The target was bacterial ribosomal RNA small subunit methyltransferase I.

Target sequence: MGTLFVVATPIGNLGDITFRAIEALKSVEVIACEDTRVTARLLARYEIKKPLVIFHAHNARASGARILGLLSQGKNVALVTDAGTPGVSDPGNELVASVRHELPDARIEVIPGASALTAALSIAGAPTSTFIFLGFLPHKKGRKKLFEEIANAPRPIVFYESPHRILKTLSTLADTLSPQHTVTVARELTKIHESVVIGSAKEVEAHFISASQEVRGEFVLIITH

Starting minibinder sequence: MIDSDEFKSADGKYQVLIVANRDENGDIKFAFAYVFDEDGISVSVSSNLTDAELEAIKRRFLQ

Structure prediction before any mutation:
Amino acid sequence: MGTLFVVATPIGNLGDITFRAIEALKSVEVIACEDTRVTARLLARYEIKKPLVIFHAHNARASGARILGLLSQGKNVALVTDAGTPGVSDPGNELVASVRHELPDARIEVIPGASALTAALSIAGAPTSTFIFLGFLPHKKGRKKLFEEIANAPRPIVFYESPHRILKTLSTLADTLSPQHTVTVARELTKIHESVVIGSAKEVEAHFISASQEVRGEFVLIITH
Amino acid sequence: MIDSDEFKSADGKYQVLIVANRDENGDIKFAFAYVFDEDGISVSVSSNLTDAELEAIKRRFLQ
């Protein structure tokens, strides 16, 4: 029975890969990944020659069956996501669940590393000893109710947002939150232009409206009261 | 500097991904080529490729 290695990868700086991640990636029969271009760039940087299998929501059944087959044959598989730790707002948790259910004797080993969530929390300075993580917010259904829940939350709220949605989300927060709420936005984590913007929802919205060139990449938002 | 090039084979059966790490003079330090089937499974991985070999791979799959 083989081992599934759940391997964290960099979130924006290839130098953030761990020594154990490199060892695991070199040791496996195949690497399951989301975007082959993203993963191949990482593998090329560290001269790791290994076959790839695309694993994402659209092909999870077929790719999952192949991965289970390899593990049942005693072959090792690594699971990576495009950035950070598999299973946090990505399909990696479904694969891990399938392995635990269908191959209870298979080993599942974590290779810890980068996560946009923990990176943002570490530099925000917000009182986040406990928090609620919402992942990526939904596009339409349930969105109004979700912002009401964020405004009334008894604990800090943390979520991810995309560049094409960030201004809309900040506008909705500005309409929903009180002036006593603090919004912290971390962007470009681990990259040259890494920054944190802190203020009321209105102040943070005004910042990104006036600095439209900063509306790119992915965002981590932390809402505290 | 790491660059990539991606294309579908002329027969439509394969997706080909080429990744090259080049120095400041544009010379290859190393290069990889992946060939994926329709299910997204790599059926071939080639490494230590030269510019001539990369061009040969492109010709092989685009004919």

All structures were computed, and changes in binding reflect how a prediction model judged each variant's interface, not measurements.

The first variant changed the binder's leucine 17 to aspartate, isoleucine 41 to aspartate and serine 47 to tryptophan, and was predicted to be harmful. Leu17 had rested against the target's Thr36 and Arg37, Ile41 against its Val53 and Arg66, and Ser47 against its Lys49. The model could not place the variant reliably. Charging two hydrophobic contact residues may have been costly, but no substitution was isolated.

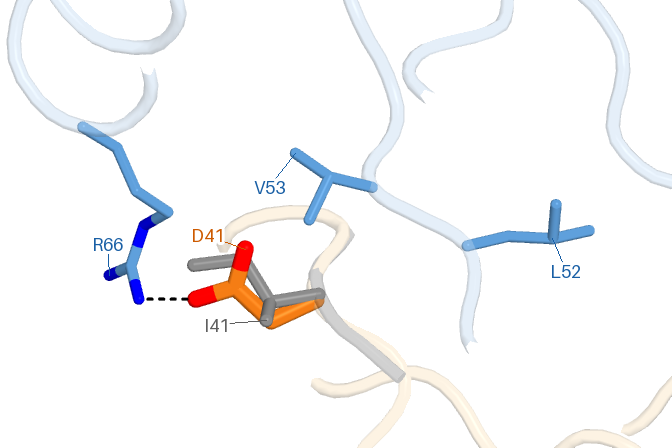
Binder isoleucine 41 (gray) to aspartate (orange), with target Leu52, Val53 and Arg66 in blue. These views use one predicted model apiece and draw its polar contacts as dashes; the discussion ignores those that don't recur across predictions.

Changing valine 19 to phenylalanine, in the binder's second strand, was predicted to destabilize the complex. Valine had sat against Ala40 and Ala44 on a target helix. No dependable structure emerged, but a ring may be too large for so close an approach. The starting design remained the parent sequence.

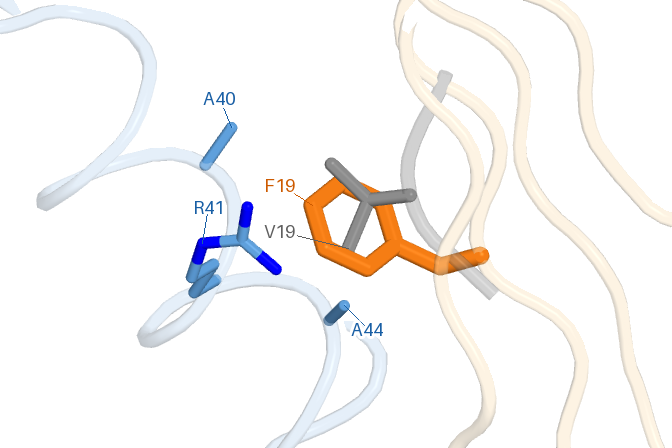
Binder valine 19 to phenylalanine, beside target Ala40, Arg41 and Ala44.

With isoleucine 2 to aspartate, glutamate 6 to glutamine and phenylalanine 36 to serine, the binder was far less likely to bind, by the model. Ile2 had touched the target's Arg41, Ala44 and Arg45, Glu6 had formed a salt bridge with its Arg37, and Phe36 had covered its Thr36 and Leu52. The new arrangement was uncertain, though losing two hydrophobic side chains was a plausible cause.

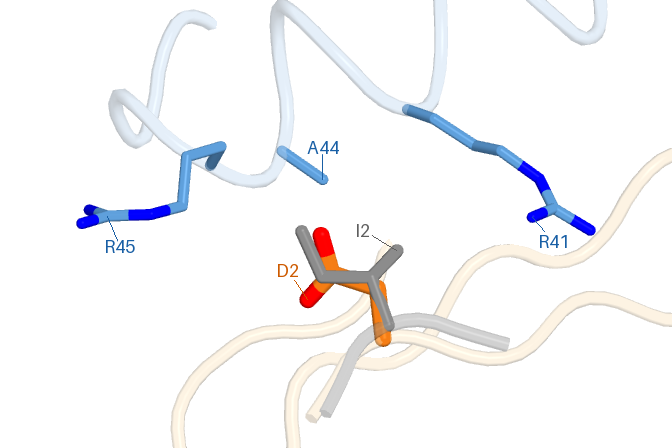
Binder isoleucine 2 to aspartate, near target Arg41, Ala44 and Arg45.

Substituting tyrosine 34 to tryptophan, in the binder's third strand, was predicted to be helpful. Both residues hydrogen-bonded to the backbone of target Lys50 and touched its Leu52, but tryptophan also reached the target's Ala40 and Leu43. The larger ring probably filled this hydrophobic patch better while keeping a hydrogen-bond donor. Although contacts with target Glu47 and Pro51 were lost elsewhere, this became the parent sequence.

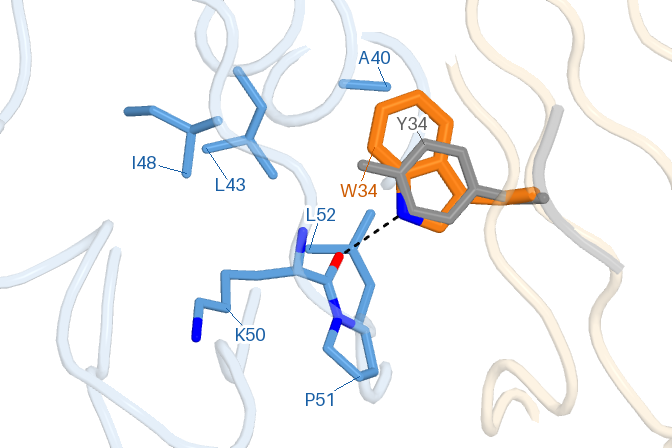
Binder tyrosine 34 to tryptophan, among target Ala40, Leu43, Lys50 and Leu52.

Serine 4 to aspartate, in the binder's first strand, was predicted to be harmless but no help. A hydrogen bond to target Arg41 gave way to salt bridges with both that residue and its neighbor Arg37. The cost of stripping water from the charges may have offset their attraction, and the substitution was not kept.

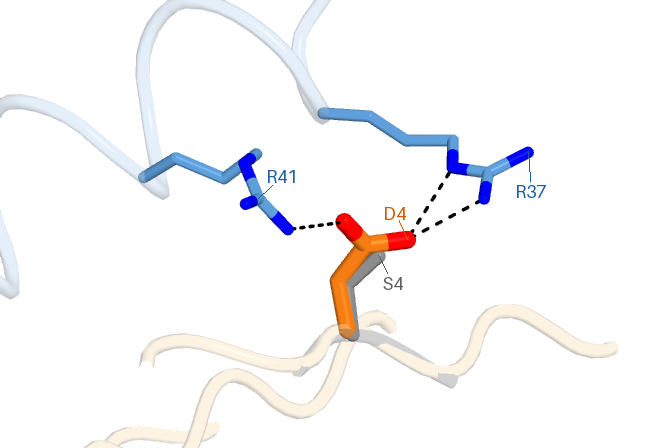
Binder serine 4 to aspartate, with target Arg37 and Arg41.

The next variant combined phenylalanine 32 to tryptophan, tryptophan 34 to phenylalanine and serine 46 to glutamate, and was predicted to destabilize the complex greatly. Binder Phe32 had lain against the target's Ala44, Glu47, Ile48 and Lys49, while binder Ser46 only grazed that lysine. Phenylalanine at 34 cannot donate a side-chain hydrogen bond, and tryptophan at 32 may have crowded the target loop, but there was no trustworthy structure to check.

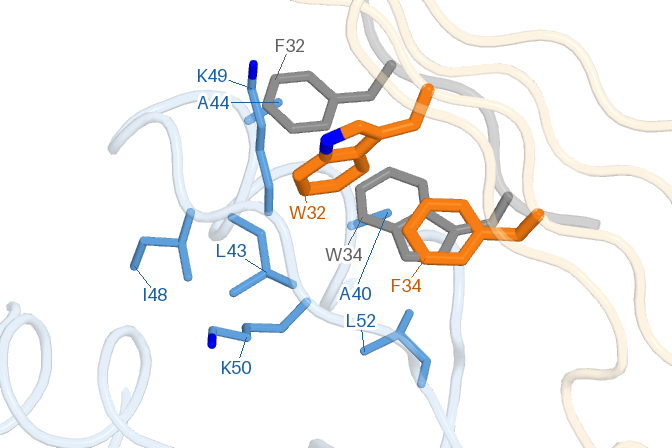
Binder phenylalanine 32 to tryptophan and tryptophan 34 to phenylalanine, with target Leu43, Ala44, Ile48, Lys50 and Leu52.

Together, phenylalanine 30 to methionine, phenylalanine 36 to glutamine and aspartate 37 to tryptophan were predicted to be very harmful. In the binder, Phe30 had leaned on target Ala44 and Arg45, whereas the loop residue Asp37 had no consistent partner. The binder's position was unresolved. This was another setback involving its Phe36, which suggested, without proving, that the ring mattered.

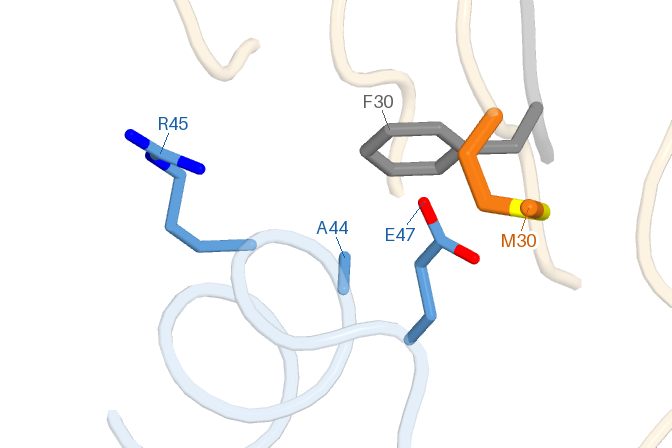
Binder phenylalanine 30 to methionine, beside target Ala44, Arg45 and Glu47.

On its own, glutamate 6 to glutamine made the design more likely to bind, by the model. This first-strand residue still lay against target Arg37 but lost its salt bridge, so the contacts did not explain the gain. Gln6 joined Trp34 in the parent sequence.

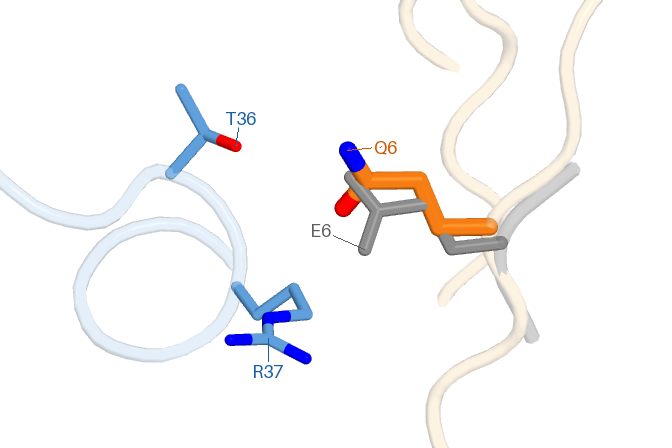
Binder glutamate 6 to glutamine, near target Thr36 and Arg37.

A variant carrying isoleucine 2 to phenylalanine, serine 4 to aspartate and serine 42 to threonine was predicted to stabilize the complex. Binder Phe2 reached target Leu14 and stayed against Arg41, giving up a backbone hydrogen bond there and contact with target Arg45. Binder Asp4 paired with target Arg41. In a binder loop, Thr42 met target Pro51 and still hydrogen-bonded to the Leu52 backbone beside it, though no longer through its own backbone. Contacts with target Arg37, Val53 and Ile54 lapsed elsewhere. New nonpolar packing may have outweighed the losses, and all three substitutions were kept.

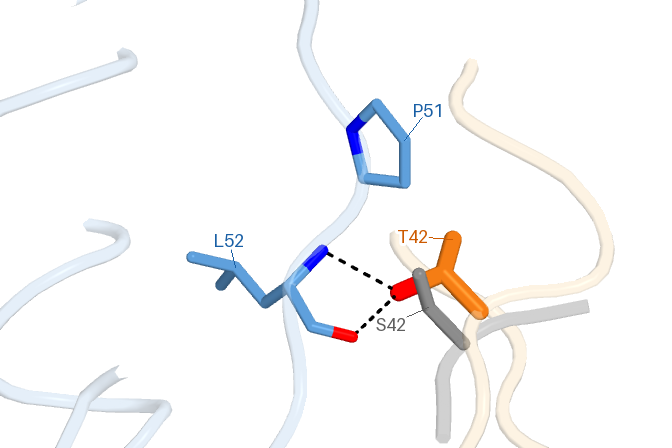
Binder serine 42 to threonine, with target Pro51 and Leu52.

Asparagine 21 to aspartate, phenylalanine 30 to serine and valine 45 to leucine were jointly predicted to be helpful. Binder position 21, previously without a stable partner, formed a salt bridge with target Arg45. Ser30 exchanged the ring's packing for a hydrogen bond to the target's Ala44 backbone and contact with its Glu47. Leu45, in the binder's fourth strand, touched target Lys50 as well as Lys49. Elsewhere, binder Gln6 gained a hydrogen bond to target Thr36, while binder Lys29 came near the like-charged target Arg45. Any of the three substitutions could have contributed, and all entered the parent sequence.

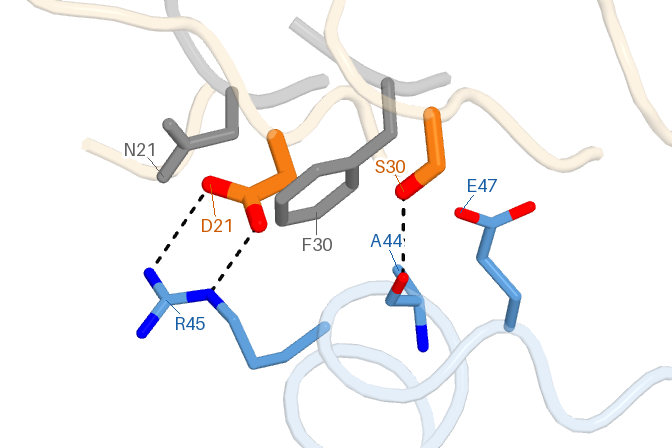
Binder phenylalanine 30 to serine and asparagine 21 to aspartate, with target Ala44, Arg45 and Glu47.

Reverting glutamine 6 to glutamate left the binder about as likely to bind, by the model. The salt bridge with target Arg37 returned, but packing on it and the hydrogen bond to target Thr36 disappeared. Glutamine's earlier advantage apparently depended on the surrounding sequence. The parent sequence kept Gln6.

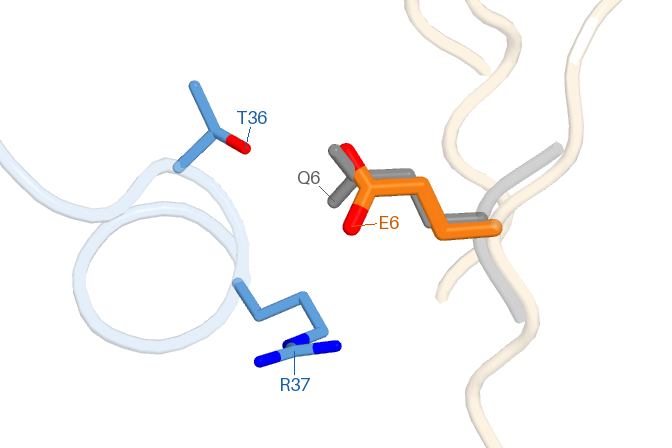
Binder glutamine 6 to glutamate, near target Thr36 and Arg37.

Changing glutamine 15 to arginine, aspartate 39 to glutamate and asparagine 48 to aspartate was predicted to stabilize the complex. Arg15, in the binder's second strand, made a new hydrogen bond to target Thr36 as binder Gln6 lost its own. In the binder's loops, Glu39 only brushed target Arg66, losing a backbone hydrogen bond, and Asp48 formed a salt bridge with target Lys49 despite approaching the target's acidic Glu47. The new polar contacts perhaps outweighed these costs, and the set was carried forward.

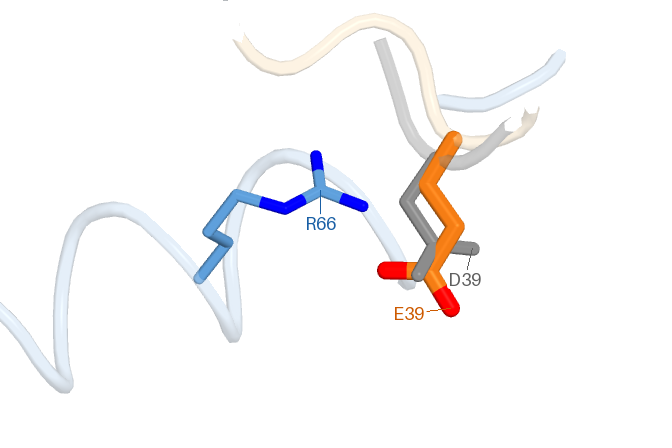
Binder aspartate 39 to glutamate, beside target Arg66.

Phenylalanine 2 to tyrosine, leucine 17 to isoleucine and phenylalanine 36 to tyrosine were predicted to be severely harmful in combination. Binder Phe2 had contacted target Leu14, Arg41 and Arg45, while binder Leu17 and Phe36 both bordered target Thr36. The model settled on no clear placement. These conservative substitutions may have buried hydroxyl groups or put a branch where it did not fit.

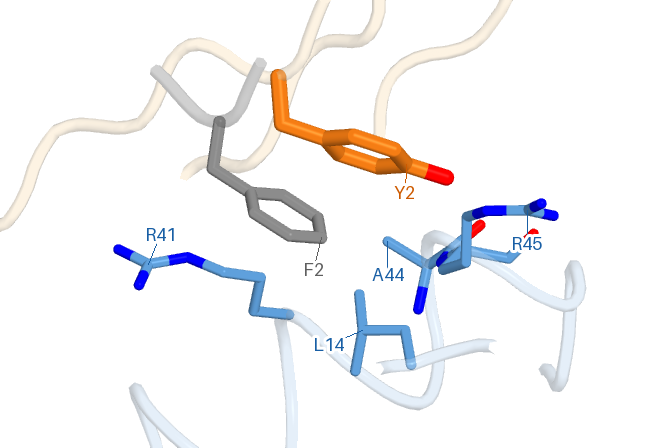
Binder phenylalanine 2 to tyrosine, among target Leu14, Arg41, Ala44 and Arg45.

With aspartate 4 to tryptophan, valine 19 to arginine and glutamate 39 to threonine, binding became much less likely, by the model. No reliable complex was obtained. Removing binder Asp4 forfeited salt bridges with target Arg37 and Arg41, and a long, positive side chain at 19 probably suited that arginine-rich helix poorly. Binder Glu39 had little contact to lose.

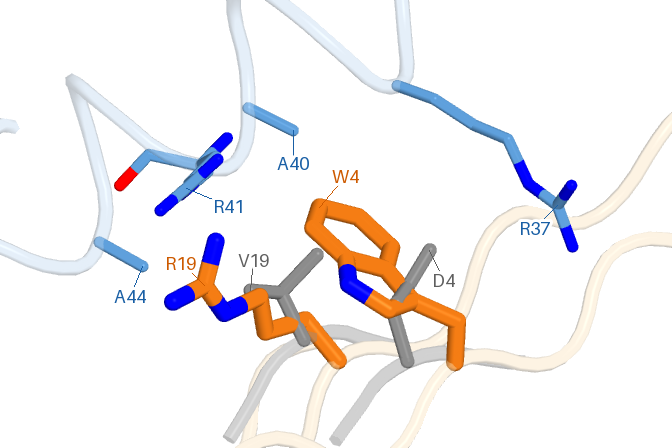
Binder valine 19 to arginine and aspartate 4 to tryptophan, with target Arg37, Ala40, Arg41 and Ala44.

Another variant, arginine 15 to serine with phenylalanine 36 to valine and leucine 45 to valine, was predicted to destabilize the complex sharply. Its geometry was uncertain, but each substitution shortened an interface side chain. Positions 15 and 36 may no longer have reached target Thr36, nor position 45 target Lys50.

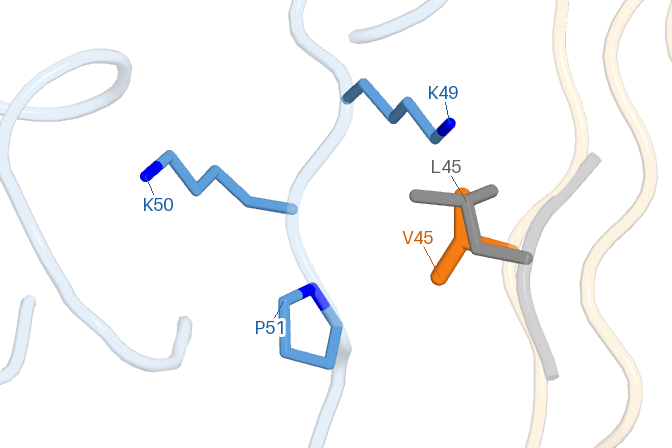
Binder leucine 45 to valine, near target Lys49, Lys50 and Pro51.

Valine 19 to leucine, glutamate 39 to leucine and serine 47 to aspartate were together predicted to be very harmful. Binder Leu19 kept target Ala40 and Arg41 but lost Ala44, and binder Leu39 found no lasting partner. Binder Phe2 lost its packing on target Leu14, Arg41 and Arg45, instead touching the target's Ala44 and making a backbone hydrogen bond to its Arg41. The bulkier leucine at 19 may have displaced the binder's first strand, and a new salt bridge from binder Asp47 to target Lys49 did not compensate.

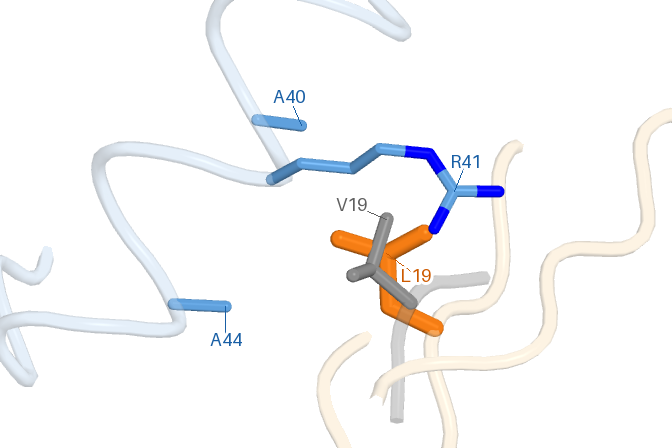
Binder valine 19 to leucine, beside target Ala40, Arg41 and Ala44.

The best design carried Phe2, Asp4, Gln6, Arg15, Asp21, Ser30, Trp34, Glu39, Thr42, Leu45 and Asp48. By the model, it was far more likely to bind than the starting design, and its interface was predicted with confidence.

Final sequence: MFDDDQFKSADGKYRVLIVADRDENGDIKSAFAWVFDEEGITVSLSSDLTDAELEAIKRRFLQ

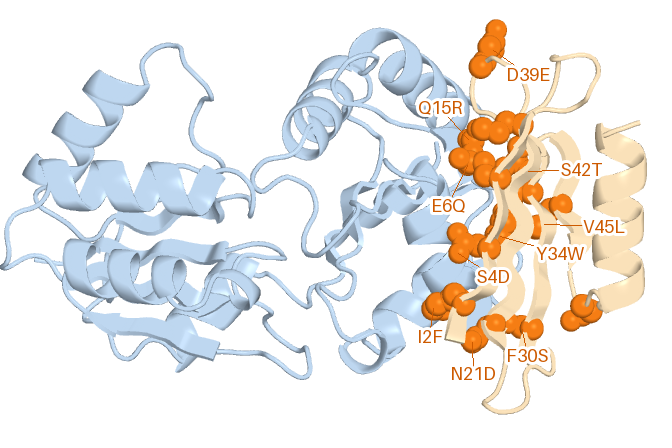
The whole final complex, with the target pale blue, the binder pale orange and side chains that differ from the start as orange spheres.

The predictions favored a binder that laid hydrophobic strands across the target helix from Thr36 to Arg45 and the following loop and strand. The clearest preference was tryptophan at binder position 34, covering target Ala40, Leu43 and Leu52 while hydrogen-bonding to the target's Lys50 backbone. Around it, the favored binder had phenylalanines at 2, 32 and 36, leucine at 17 and 45, and a compact valine at 19, while its Gly40 and Thr42 paired with the target backbone at Ile54 and Leu52.

At the edges, binder aspartates at 4, 21 and 48 met the target's positive side chains, and binder Arg15 and Ser30 supplied hydrogen bonds, although all were gained in groups. Extra salt bridges alone brought no predicted benefit, and neutral glutamine at 6 did at least as well as glutamate. The predictions argued against enlarging binder Val19 and, on evidence from combined substitutions only, against replacing its Leu17 or Phe36, swapping the rings at 32 and 34, or adding polarity at position 2.